Biochemist: A methionine sits on a helix of the target, with a glutamate and a lysine close by. What protein is this, and what faces it?

Structural biologist: It is a META domain-containing protein from Pedobacter, faced by a helical minibinder of 93 residues. Every structure and binding effect we discuss is computed, and none is measured.

Biochemist: The target sequence is MKTQFLATLVVIAAAFTACKKDNDQNPGDGAALPKGQYRLIEMHQLNAQGKDSATVEFPVSGLSLTFDQAKQTANVSGKPENIQLSGSYTVSDKDGLKDVKISTSKIAPGENDMKVVQFLELGQQFENKGRNVIIHTKDKGYLVFSMQK

The starting binder is SREERIKEQAKELLDEYLDYVQNNRDNDELRREIANKMVDFYVENKDAKKLSKKEKEYLDIVIEMYLSLQSMDENFDYEKKAEEIERRLKRLD

This is the structural model for those sequences.
């Protein structure tokens, strides 16, 4: 049983909705994704007991997160600390993150560069909190991205 | 001791690095897993009080392996790098 079967069910529901009285609204896309551009502002780290053990703030980070509604992808680009990175996920099941690909510049990373890359590679899902989008790992912690105006 | 723990962890990471480089270079999932362990090692130890010169060297060696994993350069001589790292670890004994 693959997630493709669940994606098929979503497509069927979207097609059914598109055929109903709301046909002159939006044609069936994938699940609605956060709109706008979000900047990394915090990284929250968990200890072995799953408790918040440290928070790193990014007052000047250039790392941004955007979503592509048509492609159903989540995309990151910019500098967390010293390195330039870019990366993408396939969004699945509304808020799941799959197929991570991260590319970084070849310069020596800072500590927070290494941790941010680690969290992005371990990212499993995002949570849309309106002004914030959160990328969650299973047990390492989470990244908080805040909407830019 | 802390220094013995750091030494043992660095040696385990070297073994995983060597196995990846020699046998598994096409396996990106494994590369990510090993790289993540190296980041965990660094994060756990970098803020320890008054790290000794040896302890700092173990951390530096692991960072070199991490950079190697993240670069994935087809022309890089991984065997030569591995021999260099092994020699550095042996000298710290």
């Amino acid at each position: 049983m693959k997630t493709q079967f669940l994606a098929t069910l979503v497509v069927i529901a979207a097609a059914f909705t598109a055929c109903k009285k709301d046909n002159d609204q939006n044609p069936g896309d994938g699940a609605a994704l956060p709109k706008g551009q979000y900047r990394l502002i915090e990284m929250h780290q968990l200890n072995a007991q799953g408790k918040d053990s440290a928070t790193v703030e990014f007052p000047v980070s250039g790392l941004s997160l955007t979503f592509d509604q048509a492609k159903q992808t989540a995309n990151v680009s910019g500098k967390p600390e010293n390195i330039q990175l870019s990366g993408s996920y396939t969004v699945s099941d509304k808020d799941g993150l799959k197929d991570v690909k991260i590319s970084t510049s070849k310069i020596a990373p800072g500590e927070n560069d290494m941790k941010v890359v680690q969290f992005l590679e371990l990212g499993q899902q995002f949570e849309n909190k309106g002004r914030n989008v959160i990328i969650h790992t299973k047990d390492k912690g989470y990244l908080v991205f805040s909407m830019q105006k | 001791s802390r220094e013995e723990r750091i030494k043992e962890q660095a040696k385990e990471l070297l073994d995983e690095y060597l196995d990846y480089v020699q046998n598994n270079r096409d396996n990106d999932e494994l590369r990510r897993e090993i790289a993540n362990k190296m980041v965990d090692f660094y994060v756990e130890n970098k803020d320890a009080k008054k790290l000794s010169k040896k302890e700092k060297e173990y951390l530096d060696i692991v960072i070199e392996m991490y950079l190697s994993l993240q670069s994935m350069d087809e022309n890089f001589d991984y065997e030569k790098k591995a021999e260099e790292i092994e020699r550095r670890l042996k000298r710290l004994d």

Where do they meet?

Structural biologist: Mainly where binder helices 2 and 3 lie against the target's helical stretch from Glu111 to Leu122, which includes that methionine, Met114. A target loop from Asp99 to Pro109 runs alongside. Each round mutates the best design so far, the incumbent, and is compared with it.

Biochemist: The first round is Asn27Asp+Val43Phe. What do those binder residues touch?

Structural biologist: Asn27, in a loop, has no steady contact, while Val43 on helix 2 rests against target Lys115. Predicted binding is much stronger, and this becomes the incumbent. Phe43 spans target Glu111, Met114 and Lys115, and binder Tyr42 gains a hydrogen bond to Glu111. Asp27 makes no lasting contact, so the ring's wider reach is the likelier cause, though it isn't isolated.

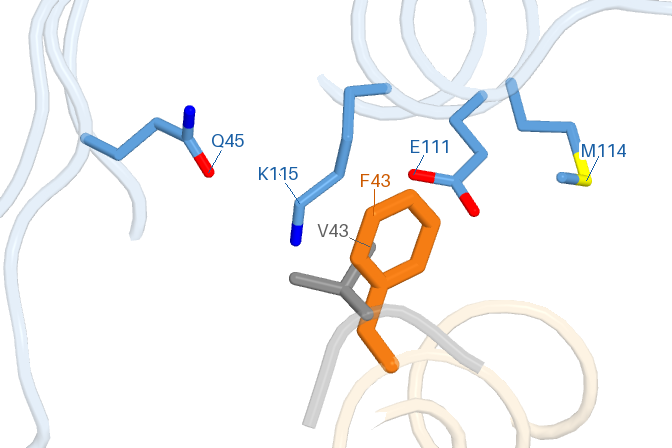
Val43Phe is shown near target Glu111, Met114 and Lys115, with the old side chain gray, the new one orange and target residues blue. These views use one predicted model apiece and draw its polar contacts as dashes; the text goes by what most predictions agree on, which may be fewer bonds.

Biochemist: What about Tyr66Phe+Arg91Lys?

Structural biologist: Tyr66 on helix 3 lies against target Met114, and Arg91 on helix 4 is outside the interface. The pair ranks lower. Phe66 touches Met114 and also Val117, while Lys91 stays out of contact, so the contacts don't explain the drop.

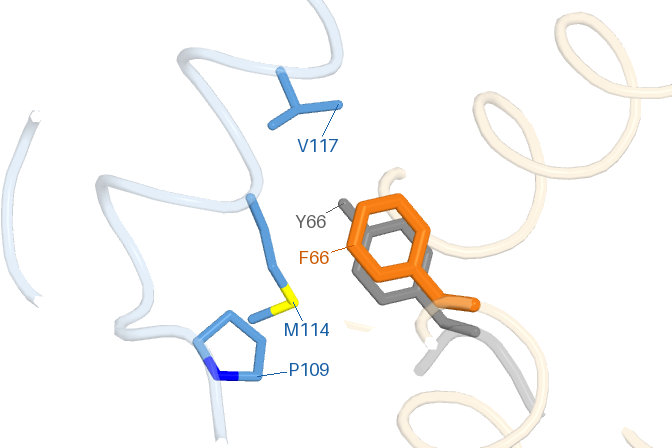
Tyr66Phe is shown with target Pro109, Met114 and Val117.

Biochemist: And Lys53Asp+Ile63Arg+Gln70His?

Structural biologist: All are on helix 3. Lys53 has no steady partner, Ile63 contacts target Met114, and Gln70 makes a backbone hydrogen bond with target Thr104. This comes out behind in the prediction. Arg63 keeps Met114 and bonds to the backbone of Pro109, His70 lies against Thr104 and Val117, and Asp53 remains unengaged. Placing a charge beside the methionine may be costly, but the three effects can't be separated.

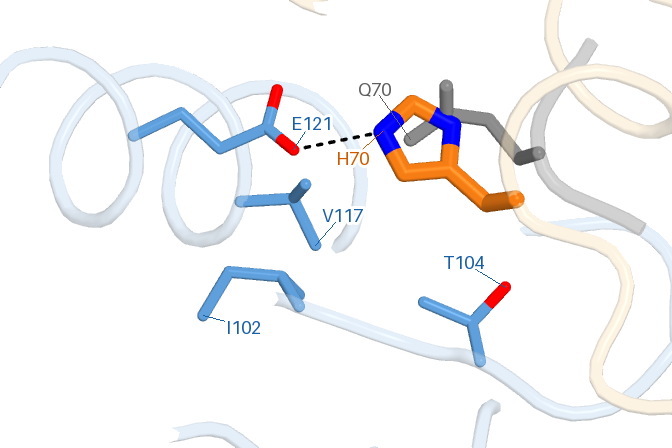
Gln70His is shown with target Ile102, Thr104, Val117 and Glu121.

Biochemist: What does Tyr66Phe do alone?

Structural biologist: It removes just the hydroxyl from the ring touching target Met114. The variant is predicted to bind more weakly. Phe66 again adds Val117, but binder Asp73 loses its salt bridge to target Lys106, which may offset that packing. So the earlier drop doesn't require Arg91Lys.

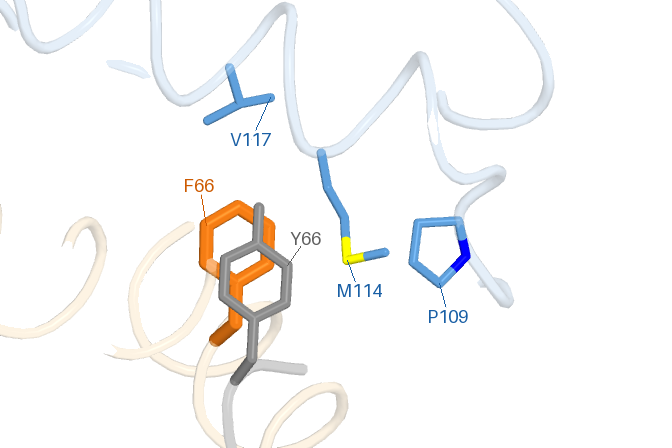
Tyr66Phe is drawn beside target Pro109, Met114 and Val117.

Biochemist: How does Lys50Gly+Ser71Ile fare?

Structural biologist: Both are loop positions, with Lys50 free of the target and Ser71 touching its Lys106. Predicted binding is essentially unchanged, and the incumbent stays. Neither new residue holds a contact, suggesting that the serine's touch matters little here.

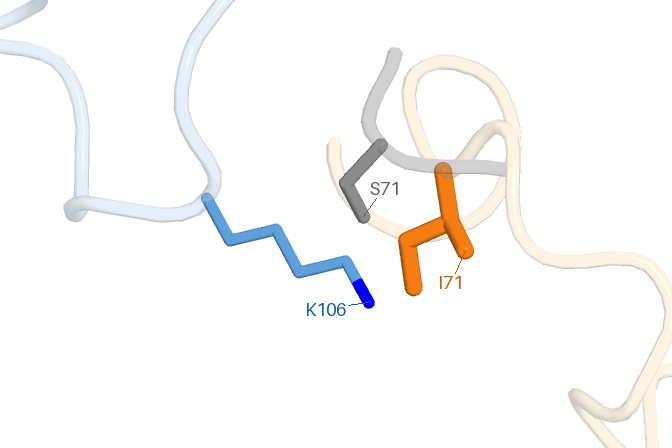
Ser71Ile is shown with target Lys106.

Biochemist: Next is Lys46Val+Leu67Trp+Gln70Glu.

Structural biologist: Lys46, in a loop, forms a salt bridge with target Glu111. Leu67 on helix 3 grazes Lys106, Ile107 and Pro109, and Gln70 has its bond to Thr104. The variant ranks far lower. Trp67 lies along the target loop from Lys106 to Pro109, but Val46 only brushes Glu111, and Glu70, still bonded to Thr104, sits near the equally negative Glu121. Losing an attraction while adding a repulsion probably hurts, though the bulky tryptophan could contribute.

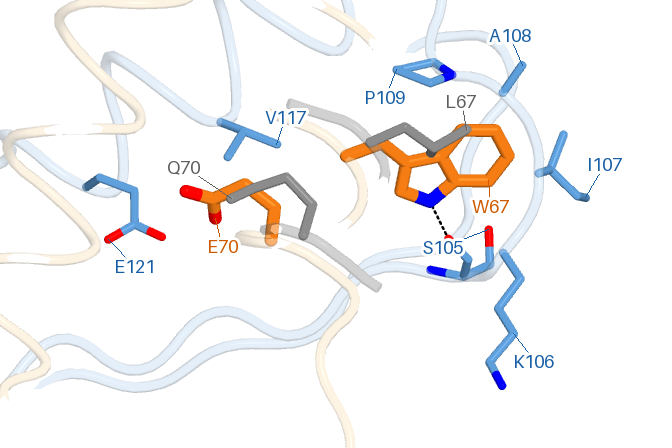
Leu67Trp and Gln70Glu are shown with target Lys106, Ile107, Pro109 and Glu121.

Biochemist: What happens with Gln70His+Ser71Ile+Leu89Phe?

Structural biologist: Gln70 and Ser71 meet target Thr104 and Lys106 respectively, while Leu89 on helix 4 has no steady contact. This design is expected to be a stronger binder and takes over as incumbent. His70 bonds backbone to backbone with Thr104, packs against it, Val117 and Glu121, and hydrogen-bonds to Glu121. Ile71 touches Lys106, and Phe89 stays clear. Binder Asp28 also gains a salt bridge to target Lys101, and binder Asn36 reaches Leu122. Histidine plausibly suits a spot needing both a flat ring and a polar partner, but its earlier combination, without the Glu121 bond, ranked lower, so the credit stays with the trio.

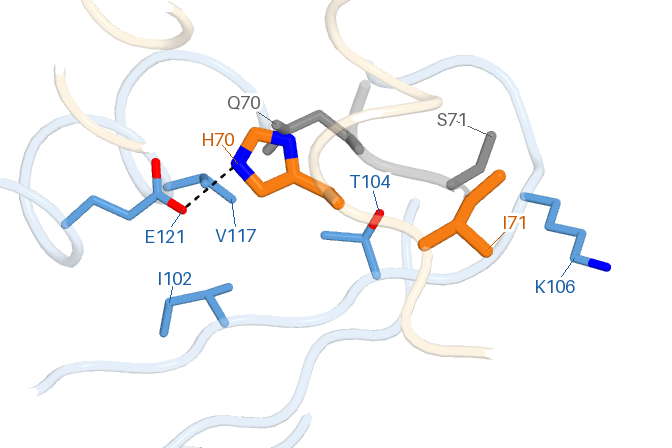
Gln70His and Ser71Ile are shown with target Thr104, Lys106, Val117 and Glu121.

Biochemist: And Arg31Glu+Phe43Asn, on helix 2?

Structural biologist: Arg31 pairs with target Glu121, and Phe43 covers Glu111, Met114 and Lys115. The variant comes out far behind in the prediction. No reliable binding arrangement emerges, so I can't describe new contacts. Reversing a paired charge and replacing a broad ring with a small amide could each be responsible.

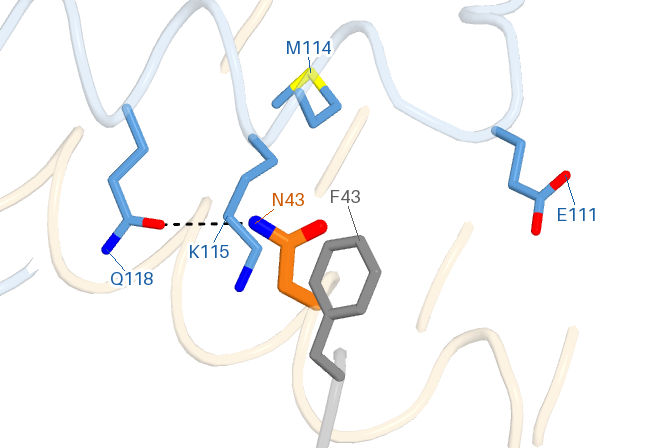
Phe43Asn is shown with target Glu111, Met114, Lys115 and Gln118.

Biochemist: What about Val39Ala?

Structural biologist: Val39 on helix 2 nestles against target Met114 and Gln118. With this single mutation, predicted binding is much weaker. Alanine scarcely reaches either residue, binder Tyr42 loses its hold on Glu111, and the bridge from binder Asp28 to Lys101 disappears. The valine's two methyl groups seem to fill a space that helps seat the whole helix.

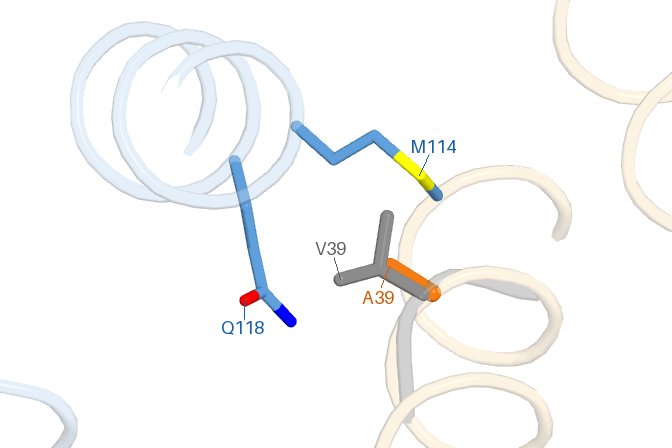
Val39Ala is shown with target Met114 and Gln118.

Biochemist: Then Asp28Ser+Phe43Val?

Structural biologist: Asp28 on helix 2 pairs with target Lys101, and Phe43 has its patch around Met114. The design ranks much lower. Ser28 has no steady partner, Val43 reaches only Lys115, and binder Tyr42 loses its bond to Glu111. That mirrors the first round and supports a ring at 43, although the lost salt bridge may share the blame.

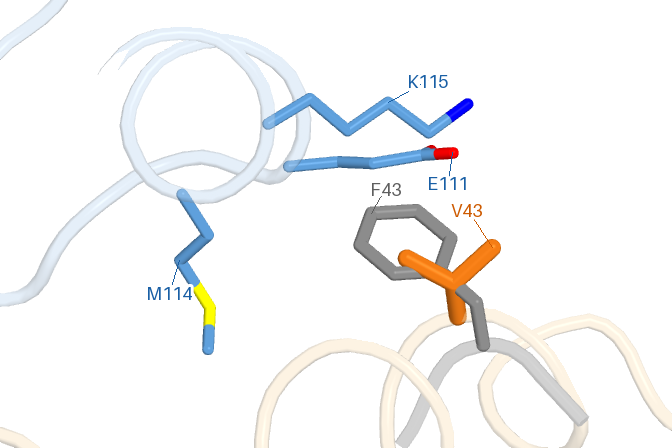
Phe43Val is shown with target Glu111, Met114 and Lys115.

Biochemist: How does His70Tyr do?

Structural biologist: His70 sits among target Thr104, Val117 and Glu121, with hydrogen bonds to the first and last. The variant is predicted to bind far more weakly. Its placement on the target is too uncertain to read contacts from. I infer that being aromatic isn't enough, and that tyrosine is too long to reproduce histidine's fit.

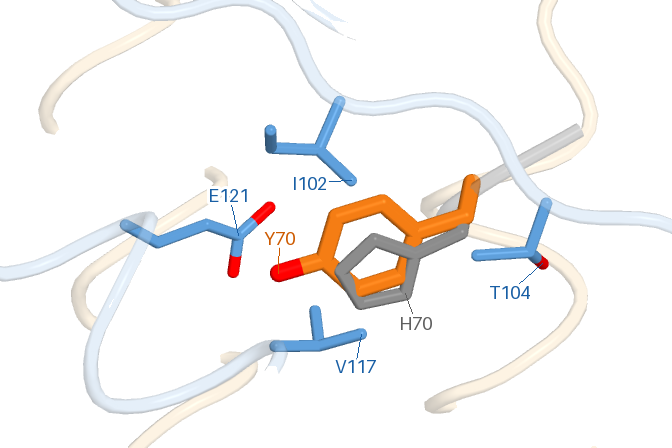
His70Tyr, laid onto the earlier design's pose, is shown with target Ile102, Thr104, Val117 and Glu121.

Biochemist: What of Arg32Tyr+Asn36Asp+Lys46Gly?

Structural biologist: On helix 2, Arg32 bonds to the backbone of target Val100 and leans on Val100 and Glu121, while Asn36 bonds to Gln118 and touches Leu122. Lys46 pairs with Glu111. Together the mutations come out far behind in the prediction. Tyr32 keeps the arginine's contacts, Asp36 keeps Gln118 but loses Leu122, and Gly46 lets go. Removing two positive charges and adding a negative one probably suits the target's two glutamates poorly.

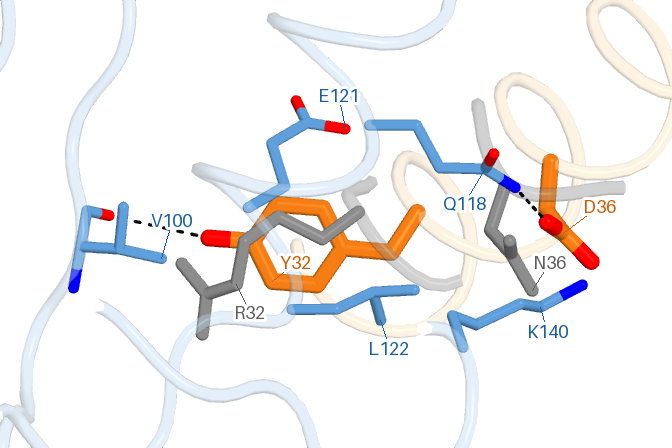
Arg32Tyr and Asn36Asp are shown with target Val100, Gln118, Glu121 and Leu122.

Biochemist: And Arg32Trp+Met72Leu?

Structural biologist: Arg32 lies between target Val100 and Glu121, and Met72, in a loop, touches Ser103. This is expected to be a much weaker binder. Trp32 keeps those contacts and adds Lys101 and Ile102, while Leu72 retains Ser103. However, binder Arg31 and Asp73 lose their salt bridges, and Ile63 leaves Met114. The large ring may gain its packing by disturbing the wider interface, though it isn't isolated.

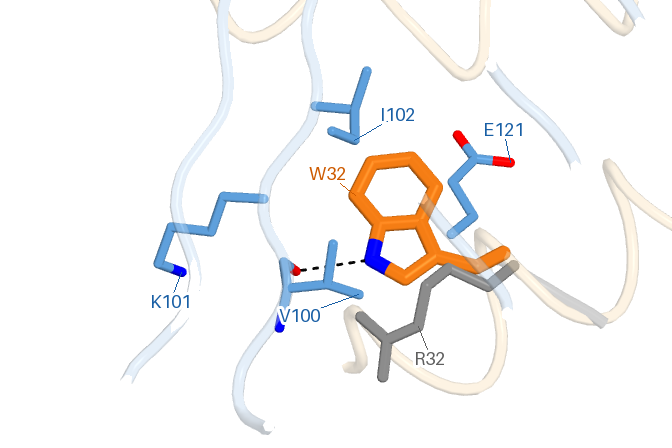
Arg32Trp is shown with target Val100, Lys101, Ile102 and Glu121.

Biochemist: What does Tyr66Phe do on the present incumbent?

Structural biologist: Tyr66 still rests on target Met114. Here the mutation ranks higher, giving a new incumbent. Phe66 adds Val117 as before, and binder Leu67 shifts from Pro109 to Lys106. This time Asp73 keeps its salt bridge. The background now carries His70, Ile71 and Phe89, and perhaps the nearby two let the extra nonpolar contact pay off. The same mutation can evidently go either way, depending on its surroundings.

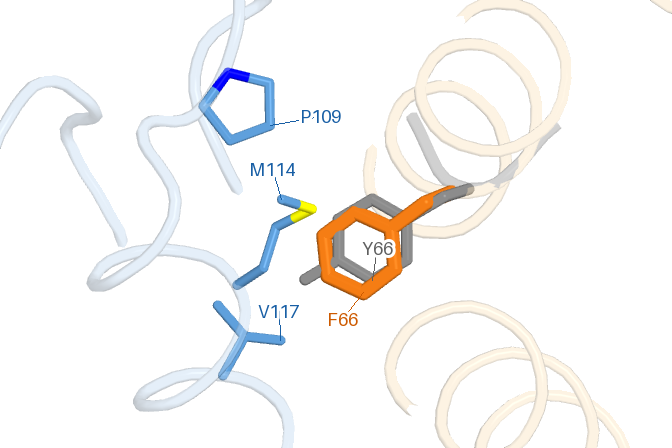
Tyr66Phe is shown next to target Pro109, Met114 and Val117.

Biochemist: How about Asp40Tyr+Lys46Gly+Leu67Phe?

Structural biologist: Asp40 on helix 2 bonds to target Gln118 and pairs with Lys140, Lys46 pairs with Glu111, and Leu67 touches Lys106. Predicted binding is weaker. The binder shifts, with Tyr40 against Leu122 and Lys140, Phe67 against Pro109, Met114 and Val117, and Gly46 out of contact. Binder Arg32 finds a salt bridge with Asp99, but Val39 leaves Met114 and Asn36 loses a bond to Gln118. The new packing apparently doesn't repay the lost anchors.

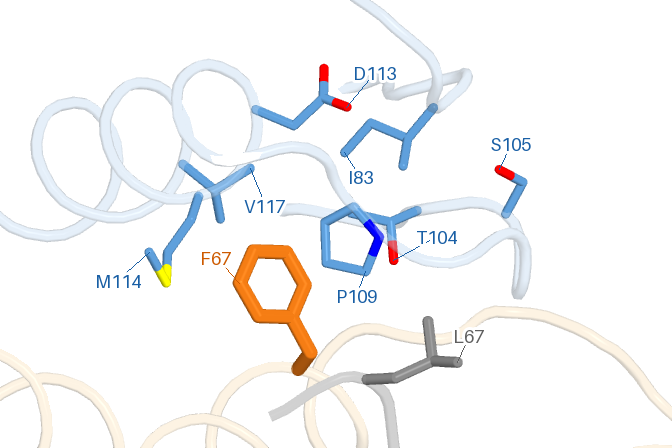
Leu67Phe is shown with target Pro109, Met114 and Val117.

Biochemist: And Asp28Gly+Asn36Gln+Ile71Leu?

Structural biologist: Asp28 pairs with target Lys101, Asn36 bonds to Gln118 and touches Leu122, and Ile71 rests on Lys106. The variant ranks far lower. Leu71 keeps its contact, but Gly28 has none and Gln36 retains only Leu122. The longer amide may overshoot Gln118, and glycine both gives up the salt bridge and could loosen the helix.

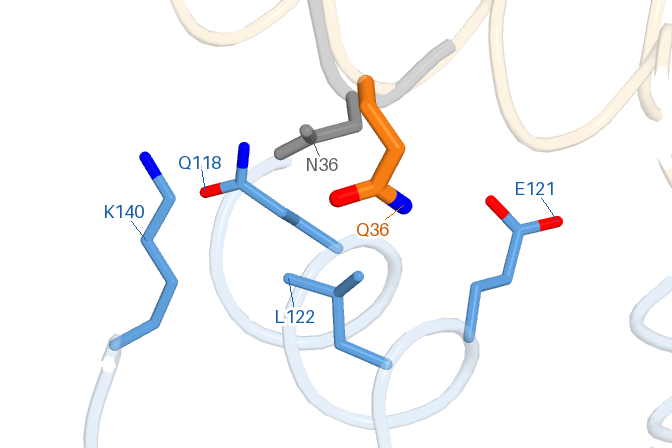
Asn36Gln is shown with target Gln118, Glu121, Leu122 and Lys140.

Biochemist: Which design stands best overall?

Structural biologist: The one carrying Asn27Asp+Val43Phe+Tyr66Phe+Gln70His+Ser71Ile+Leu89Phe. It is predicted to bind much more tightly than the start, with a confidently modelled interface.

Its sequence is SREERIKEQAKELLDEYLDYVQNNRDDDELRREIANKMVDFYFENKDAKKLSKKEKEYLDIVIEMFLSLHIMDENFDYEKKAEEIERRFKRLD

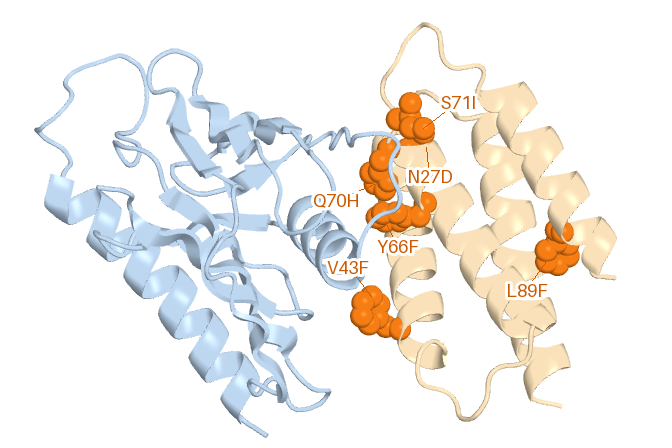
The final complex is shown with the target pale blue, the binder pale orange and side chains that differ from the start as orange spheres.

Biochemist: So what does this target want from a binder?

Structural biologist: The predictions favor nonpolar packing around target Met114, from binder Val39, Tyr42, Phe43 and Ile63, with Phe66 favored only in the background containing His70. At 70 they favor a compact, hydrogen-bonding ring between target Thr104 and Glu121. Around that core they favor matched polar partners: binder Arg31 and Arg32 near Glu121, Lys46 at Glu111, Asp28 at Lys101, Asp73 at Lys106, and Asn36 and Asp40 at Gln118. Those preferences are less certain, since they rest on combined mutations or contacts alone. The things to avoid are alanine at 39, tyrosine at 70 and, probably, small residues at 43, acids facing the target's glutamates, and bulky rings that add contacts at the expense of salt bridges.